# Side-chain preferences of an antibody Fv against a RelE/ParE family toxin

The target is a bacterial RelE/ParE family toxin from a type II toxin-antitoxin system. Its site combines a helical face, where hydrophobic and charged side chains mingle, with an adjacent strand.

Target sequence: MRTHKLKILTSAQRELEEIALVHLGLVGPDSARNITDKSLESLERLKTFPLSGSIPRDRVIREAGYRYVISGKYIGVYRLIGNTVFVYHIVHGATDYPRLLKDLENTPE

Starting Fv: VH: EVQLVQSGAEVKKPGSSVKVSCKASGGTSSIYAISWVRQAPGQGLEWMGGIDTVRGTTNYAQKFQGRVTITADESTSTAYMELSSLRSEDTAVYYCARLLIYEPESLDSWGQGTLVTVSS VL: NFMLTQPHSVSESPGKTVTISCTRSSGSIGSSYVYWYQQRPGSAPTTVIYRSGFQMSGVPDRFSGSIDSSSNSASLTISGLKTEDEADYYCQSHDKSLNTLVFGGGTKLTVL

Predicted complex (target, then binder):
């Protein structure tokens, strides 16, 4: 079975921590762990099935090769480049992630 | 980008105690969970214990139970590790490392280390 | 409780691939995640592999992690080996029953 590398970019790491802090404050440490585990599990599947994520409606983002996976209220936004899946954002599903991706291309990490 | 800055090197006599500090800055500047890991000269990493300020718990490796005390002061974002009844075998570099809030088995950020030398 | 066993040392030539094993003595390797740390001489460790196989930001793509249930082990693989990869490497996992962290004994990687 072919596997891909999975790299969580600094922006996504910070966002995951922010999500965990919100759940910690509103519910508790078990909720923070559960929501972040589910998000990371959905991303881990991309190591085997990197093209399984949903295709964005925004044309510019779609043509740049971005996809996303859904985990509850949150999405992980990623792109396959070579043999590596790069995770750019982990944000609430209502977030304007196309704008975040356009901003990221102007200030890459 | 949390950074951990530890107190300076110390020289101690056998039978005494040492207290090493670890101050968090950047990011939220809060400590949530801190682990302490030591490394004797030429040796591997050895977990000593840790503190989870969110749950209010402290946990120690069996080897250090009774000699180590780990505390935190949330108002200054500083954790402390105190090791008592020092012996020459306790000569080591002592690291603090931040545990991820959502995954408190993962060490994400490490301090620069504090050399403690125990000699007569 | 369990131990994590690593080879004491490994060596390989620049450009080649090296694999460092981390074998768990009791219980399943898959029951907890495995983390990998790199420590260059005189420096604090840095995390290179998160959750058995996630790369941290800033870690070269040539570093990868994997789990093998049949040998009850985790592996760190470094391809395209460079002289700057010469360091000590530690695996680490969580003992859920004791709520403690367990480090492997460390592996010295020499790049010849």
């Amino acid at each position: 079975m072919r596997t891909h590398k999975l790299k969580i970019l600094t922006s996504a790491q910070r966002e995951l921590e922010e999500i965990a802090l919100v759940h910690l404050g509103l519910v508790g440490p078990d909720s923070a762990r559960n929501i972040t585990d589910k998000s990371l599990e959905s991303l881990e599947r991309l190591k085997t099935f990197p093209l399984s994520g949903s295709i964005p409606r925004d044309r510019v983002i779609r043509e740049a090769g971005y996809r996303y996976v859904i985990s509850g209220k949150y999405i992980g936004v990623y792109r396959l480049i070579g043999n590596t899946v790069f995770v750019y954002h982990i944000v609430h599903g209502a977030t304007d992630y196309p704008r975040l991706l356009k901003d990221l291309e102007n200030t890459p990490e | 980008e949390v950074q951990l800055v530890q107190s300076g090197a110390e020289v101690k006599k056998p039978g005494s105690s040492v207290k090493v500090s670890c101050k968090a800055s950047g990011g939220t500047s809060s400590i949530y969970a801190i682990s302490w890991v030591r490394q004797a000269p030429g040796q591997g990493l050895e977990w000593m214990g840790g503190i989870d300020t969110v749950r209010g718990t402290t946990n120690y490796a069996q080897k250090f139970q009774g000699r180590v005390t780990i505390t935190a002061d949330e108002s200054t974002s500083t954790a402390y590790m105190e090791l008592s009844s020092l012996r020459s075998e306790d000569t080591a570099v002592y690291y603090c490392a931040r545990l991820l809030i959502y995954e408190p088995e993962s060490l994400d950020s490490w301090g620069q280390g504090t050399l403690v030398t125990v000699s007569s | 409780n369990f131990m994590l066993t690593q080879p004491h040392s490994v060596s390989e030539s620049p450009g080649k691939t090296v694999t460092i094993s981390c074998t768990r003595s009791s219980g399943s390797i898959g029951s907890s995640y495995v983390y990998w740390y790199q420590q260059r001489p005189g420096s604090a460790p840095t995390t290179v592999i998160y959750r058995s196989g996630f790369q941290m930001s800033g870690v070269p793509d040539r570093f990868s992690g994997s789990i093998d249930s049949s040998s009850n082990s985790a592996s760190l693989t470094i391809s395209g080996l460079k002289t700057e990869d010469e360091a000590d490497y530690y695996c680490q996992s969580h003992d859920k029953s004791l709520n403690t962290l367990v480090f492997g004994g460390g592996t010295k990687l020499t790049v010849l």

All structures and binding outcomes described here are computed rather than measured. Binder residues carry H: or L: for the heavy or light chain, and target residues have no prefix. Numbering is sequential along each chain and follows no antibody scheme.

In the starting model, the heavy chain loops lie against the helices, while the light chain's CDR-L2 and neighbouring framework reach from the helical face to the strand around K5 to I8.

## CDR-L2 between strand and helix

In simulations of the complex, the L:G53S+L:F54I mutant is predicted to bind far more favorably than the starting design and becomes the running best. The glycine only grazes L6 and K47, whereas serine hydrogen-bonds to K47. Isoleucine packs against L6, I8 and E44, as phenylalanine does. Nearby, L:Y50 gains contact with L40 and L:S57 bonds to the T10 backbone, while H:E1 loses its salt bridge to R14. The added hydroxyl and the smaller hydrophobe could each help, but their contributions cannot be separated.

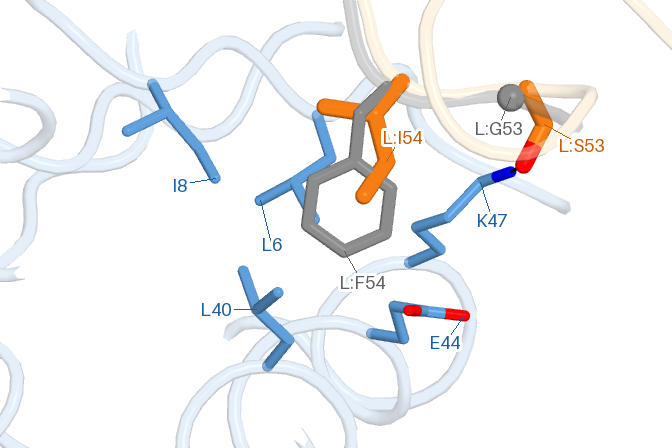
L:G53S+L:F54I beside L6, I8, E44 and K47, with old side chains in gray, new ones in orange and target residues in blue. Here and below, any dashes link polar atoms that lie close in one sampled model; the text counts only contacts that most of the models share.

## CDR-H2 at L24 and P29

Carrying H:V54M, the modelled complex appears less stable than the running best. Valine rests against both L24 and P29, while methionine keeps only L24. Its longer, more flexible side chain may be harder to accommodate here.

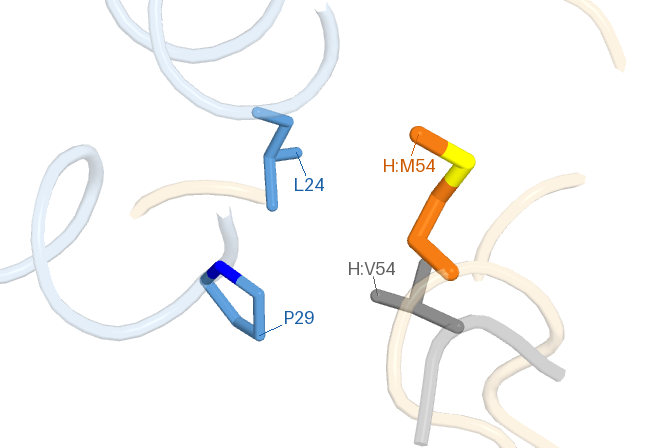
H:V54M beside target residues L24 and P29.

In our computational screen, H:V54A is predicted to leave binding about unchanged, so valine stays. Alanine also keeps L24 and gives up P29. That lost contact is therefore unlikely to explain the methionine result, for which excess bulk is the more plausible cause.

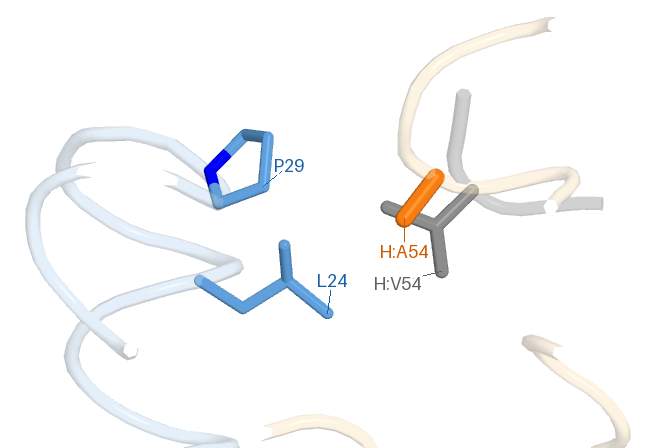
H:V54A with L24 and P29 of the target.

The H:R55V mutant, modelled with the target, is seemingly a far weaker binder than the running best. Arginine lies against P29 and, in the starting model, also pairs with D30. With valine, the Fv cannot be placed reliably. A short, branched side chain may lack the reach or charge that suits this spot.

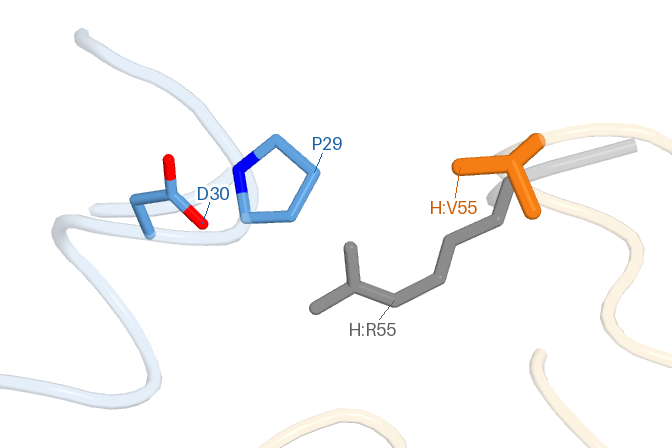
H:R55V near target residues P29 and D30.

## CDR-L2 along the strand

In simulations, the L:M56A mutant is predicted to bind less favorably than the running best. Methionine makes only glancing contact with K7, I8 and Q13, and alanine just brushes K7. Elsewhere, L:Y50 loses its packing against L40, and L:R51 no longer sits near R33. Methionine may thus support the arrangement of the loop despite touching little of the target.

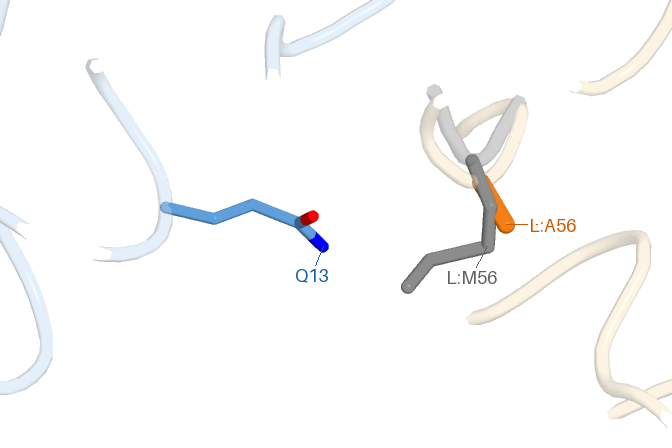
L:M56A next to target residue Q13.

With L:Q55L, the computed complex appears more stable than the running best, and the swap is carried forward. Both side chains lie against K5 and K7, but leucine extends the backbone hydrogen bonding from L6 alone to L6 and I8. L:D61 also gains packing against T84, while L:R51 loses a salt bridge to E44. Leucine plausibly suits the hydrocarbon stems of the lysines and helps the loop pair with the target strand.

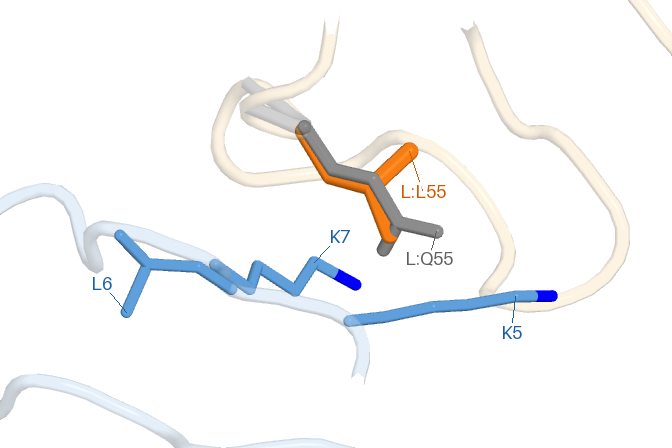
L:Q55L alongside target residues K5, L6 and K7.

## CDR-H3 and the helical face

In our screen, H:E105V is predicted to weaken binding relative to the running best. Glutamate forms a salt bridge with R33, whereas valine merely skims E17, and H:Y102 loses contact with A20. Removing the charge pair probably loosens the seating of CDR-H3.

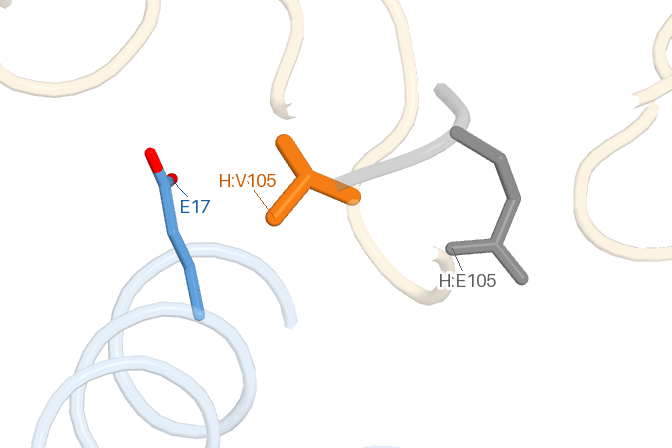
H:E105V near target residue E17, with the old binder laid onto the new pose.

Modelled in complex, the H:E103D+L:L55T mutant seems to bind about as well as the running best and is not retained. H:E103 scarcely reaches R33, and the shorter aspartate has no consistent partner. In CDR-L2, threonine gives up packing against K5 and K7 but preserves the backbone pairing and adds a hydrogen bond to the L6 backbone. Salt bridges form from H:R55 to D30 and from L:R51 to E44, while L:D61 loses its packing with T84. These gains and losses may roughly cancel.

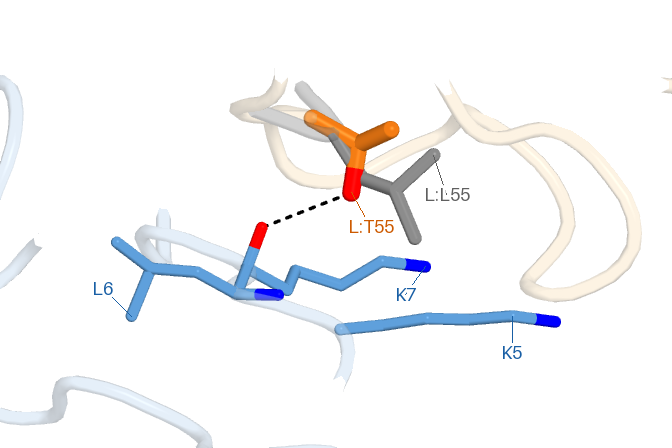
The L:L55T swap beside target residues K5, L6 and K7.

From the simulations, the H:Y102D mutant is expected to bind far less favorably than the running best. Tyrosine nestles among L16, E17, A20 and T36, and with aspartate no dependable binding geometry emerges. The swap removes a broad aromatic surface and would bring negative charge near E17, either of which could be costly.

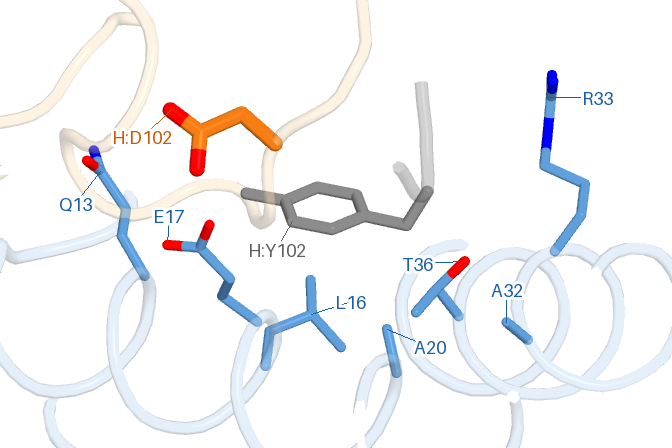
H:Y102D laid onto the earlier design's pose, among target residues including L16, E17, A20 and T36.

Carrying H:Y102E, the modelled complex appears far less stable than the running best. Glutamate reaches further than aspartate, yet the placement of the Fv is again uncertain. Extra length apparently cannot make an acid substitute for the ring against L16, A20 and their neighbours.

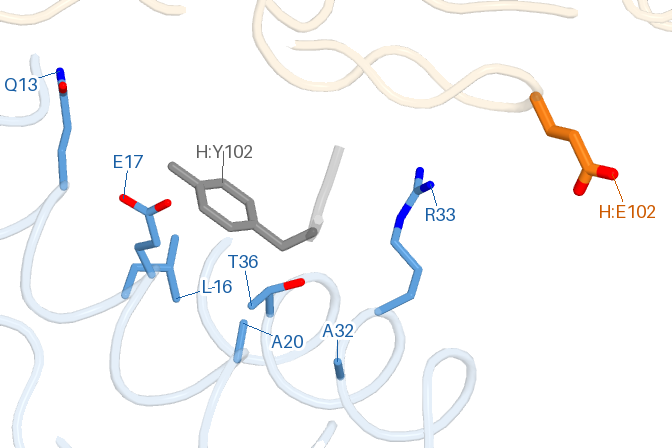
H:Y102E laid onto the earlier design's pose, with L16, E17, A20 and T36 of the target.

## CDR-H2 and CDR-L2 on the flanks of the site

In our screen, H:R55Y+L:L55F is predicted to weaken binding greatly relative to the running best. Tyrosine still meets P29, and phenylalanine keeps leucine's lysine packing and backbone pairing. L:S57 loses its bond to the T10 backbone and L:D61 its packing with T84, while L:R51 pairs with E44 and the L:F63 backbone bonds to K5. This exchange does not explain so large a drop, and neither swap can be singled out.

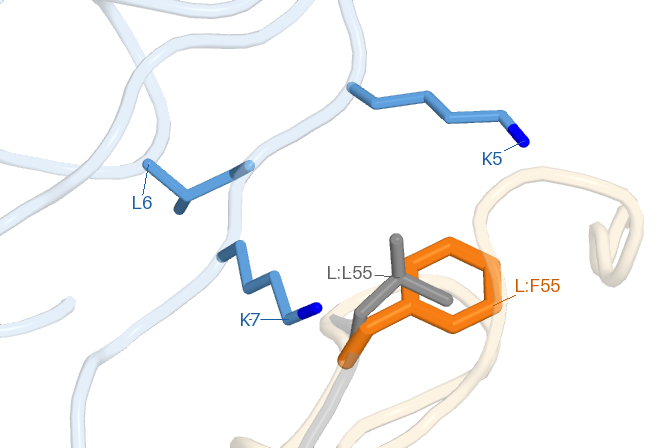
The L:L55F swap alongside target residues K5, L6 and K7.

The modelled L:S53D mutant is seemingly no different as a binder from the running best, which keeps serine. Aspartate turns the hydrogen bond with K47 into a salt bridge, but also sits close to E44, and L:I54 loses its packing against that glutamate. Attraction to the lysine may be offset by repulsion from its acidic neighbour.

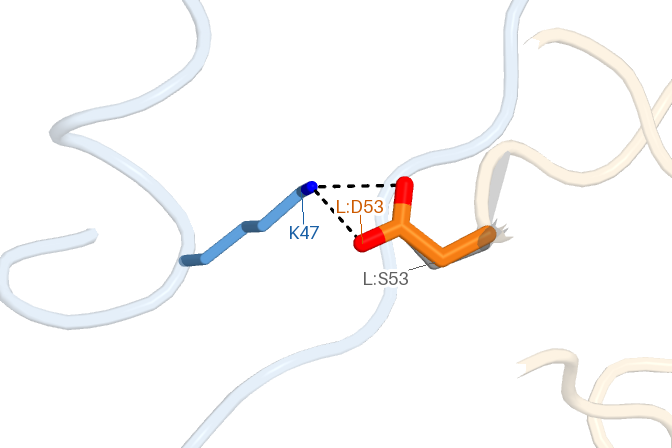
L:S53D next to target residue K47.

In simulations, the L:R51W+L:M56V mutant is predicted to bind far less favorably than the running best. Although close to the like-charged R33, L:R51 forms a salt bridge with D37 and leans on L40, while L:M56 touches the target only lightly. The double mutant yields no trustworthy pose. Losing the D37 pairing is a plausible cause, but the methionine swap may contribute too.

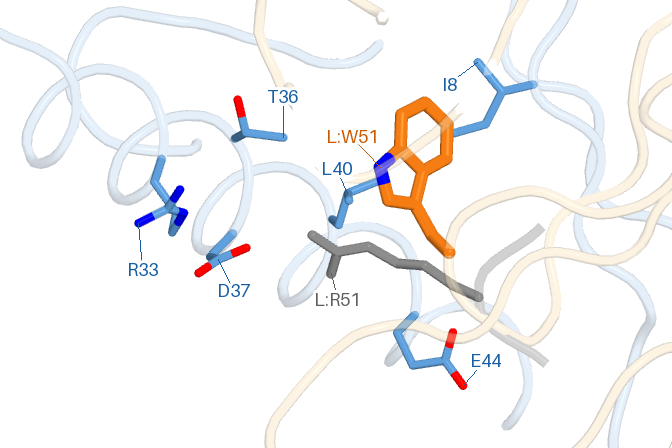
The L:R51W swap among target residues including R33, D37, L40 and E44.

With H:R55K, the computed complex appears less stable than the running best. Lysine preserves the charge but loses arginine's contact with P29 and finds no lasting alternative. H:T28 also loses packing against L21. Positive charge alone thus seems insufficient, and arginine's reach or flat guanidinium group may matter.

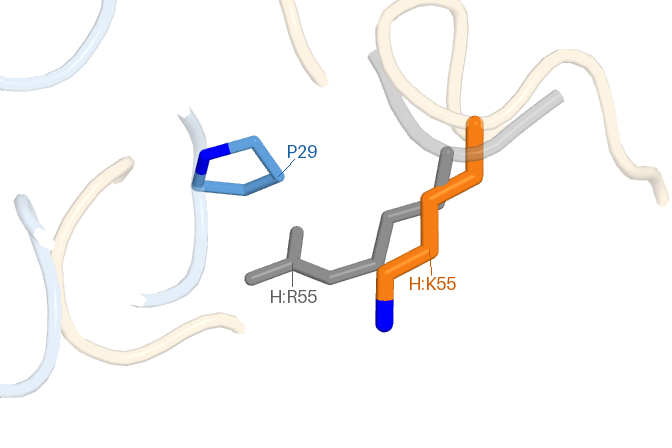
H:R55K near target residue P29.

## CDR-H1 at L21

In our screen, H:Y32L is predicted to strengthen binding, and this mutant becomes the running best. Tyrosine rests on L21, whereas leucine makes no persistent contact with the target, so the contacts do not account for the gain. The smaller side chain might let the neighbouring loops settle more easily.

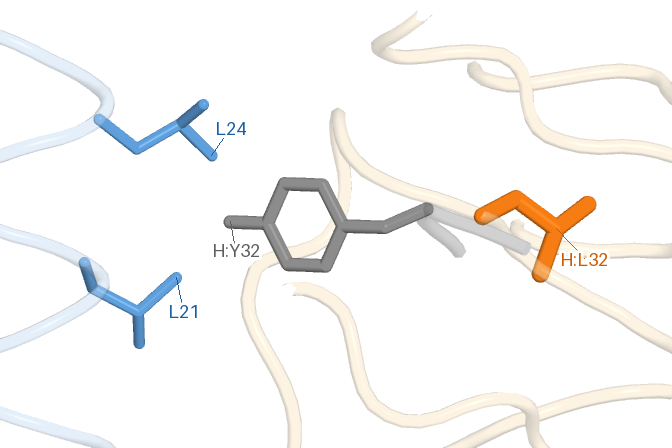
H:Y32L near target residues L21 and L24.

## CDR-L2 at D37

Modelled with the target, the L:R51Y mutant is seemingly a far weaker binder than the running best. Tyrosine cannot reproduce arginine's salt bridge to D37, and although a ring might in principle cover L40, no reliable pose results. Together with the tryptophan-containing mutant, this single swap suggests that the position suits a flexible cation better than a neutral aromatic.

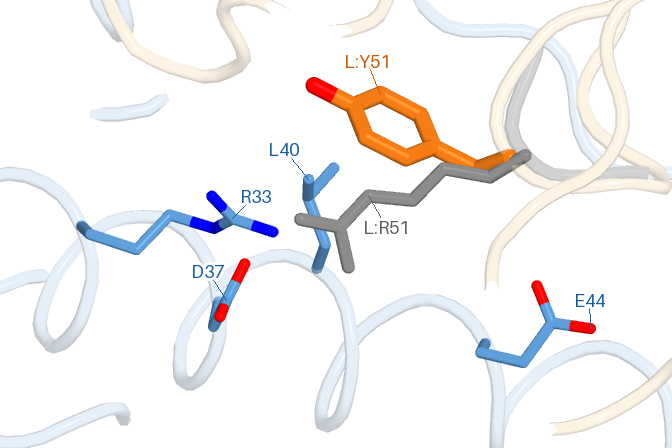
L:R51Y among target residues R33, D37, L40 and E44.

## The interface as a whole

The best design of the series carries L:G53S+L:F54I+L:Q55L+H:Y32L. It has a confidently modelled interface and is predicted to bind far more favorably than the start.

Final Fv: VH: EVQLVQSGAEVKKPGSSVKVSCKASGGTSSILAISWVRQAPGQGLEWMGGIDTVRGTTNYAQKFQGRVTITADESTSTAYMELSSLRSEDTAVYYCARLLIYEPESLDSWGQGTLVTVSS VL: NFMLTQPHSVSESPGKTVTISCTRSSGSIGSSYVYWYQQRPGSAPTTVIYRSSILMSGVPDRFSGSIDSSSNSASLTISGLKTEDEADYYCQSHDKSLNTLVFGGGTKLTVL

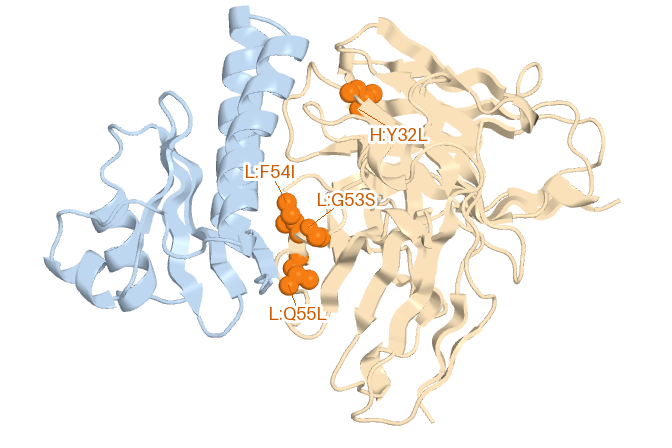
The whole final complex, with the target in pale blue, the binder in pale orange and side chains that differ from the start as orange spheres.

On the helical face, the predictions favor the aromatic H:Y102 against L16, E17, A20 and T36, supported by complementary charges: H:E105 for R33 and L:R51 for D37. Beside P29, they prefer H:R55 to lysine or valine. Along the strand, they favor backbone pairing with L6 and I8, with L:L55 across the lysine stems and L:M56 retained, although threonine in place of L:L55 is tolerated in a double mutant. L:S53 and L:I54 are favored as a pair, offering a small polar partner to K47 and an aliphatic surface to L6 and I8. In CDR-H1, H:L32 is preferred to tyrosine despite lacking a steady contact.

The models argue against replacing H:Y102 with an acid, L:R51 with an aromatic or H:E105 with a small hydrophobe, and against lengthening H:V54, where valine or alanine suffices. They also show no benefit from a salt bridge to K47 that brings an acid close to E44.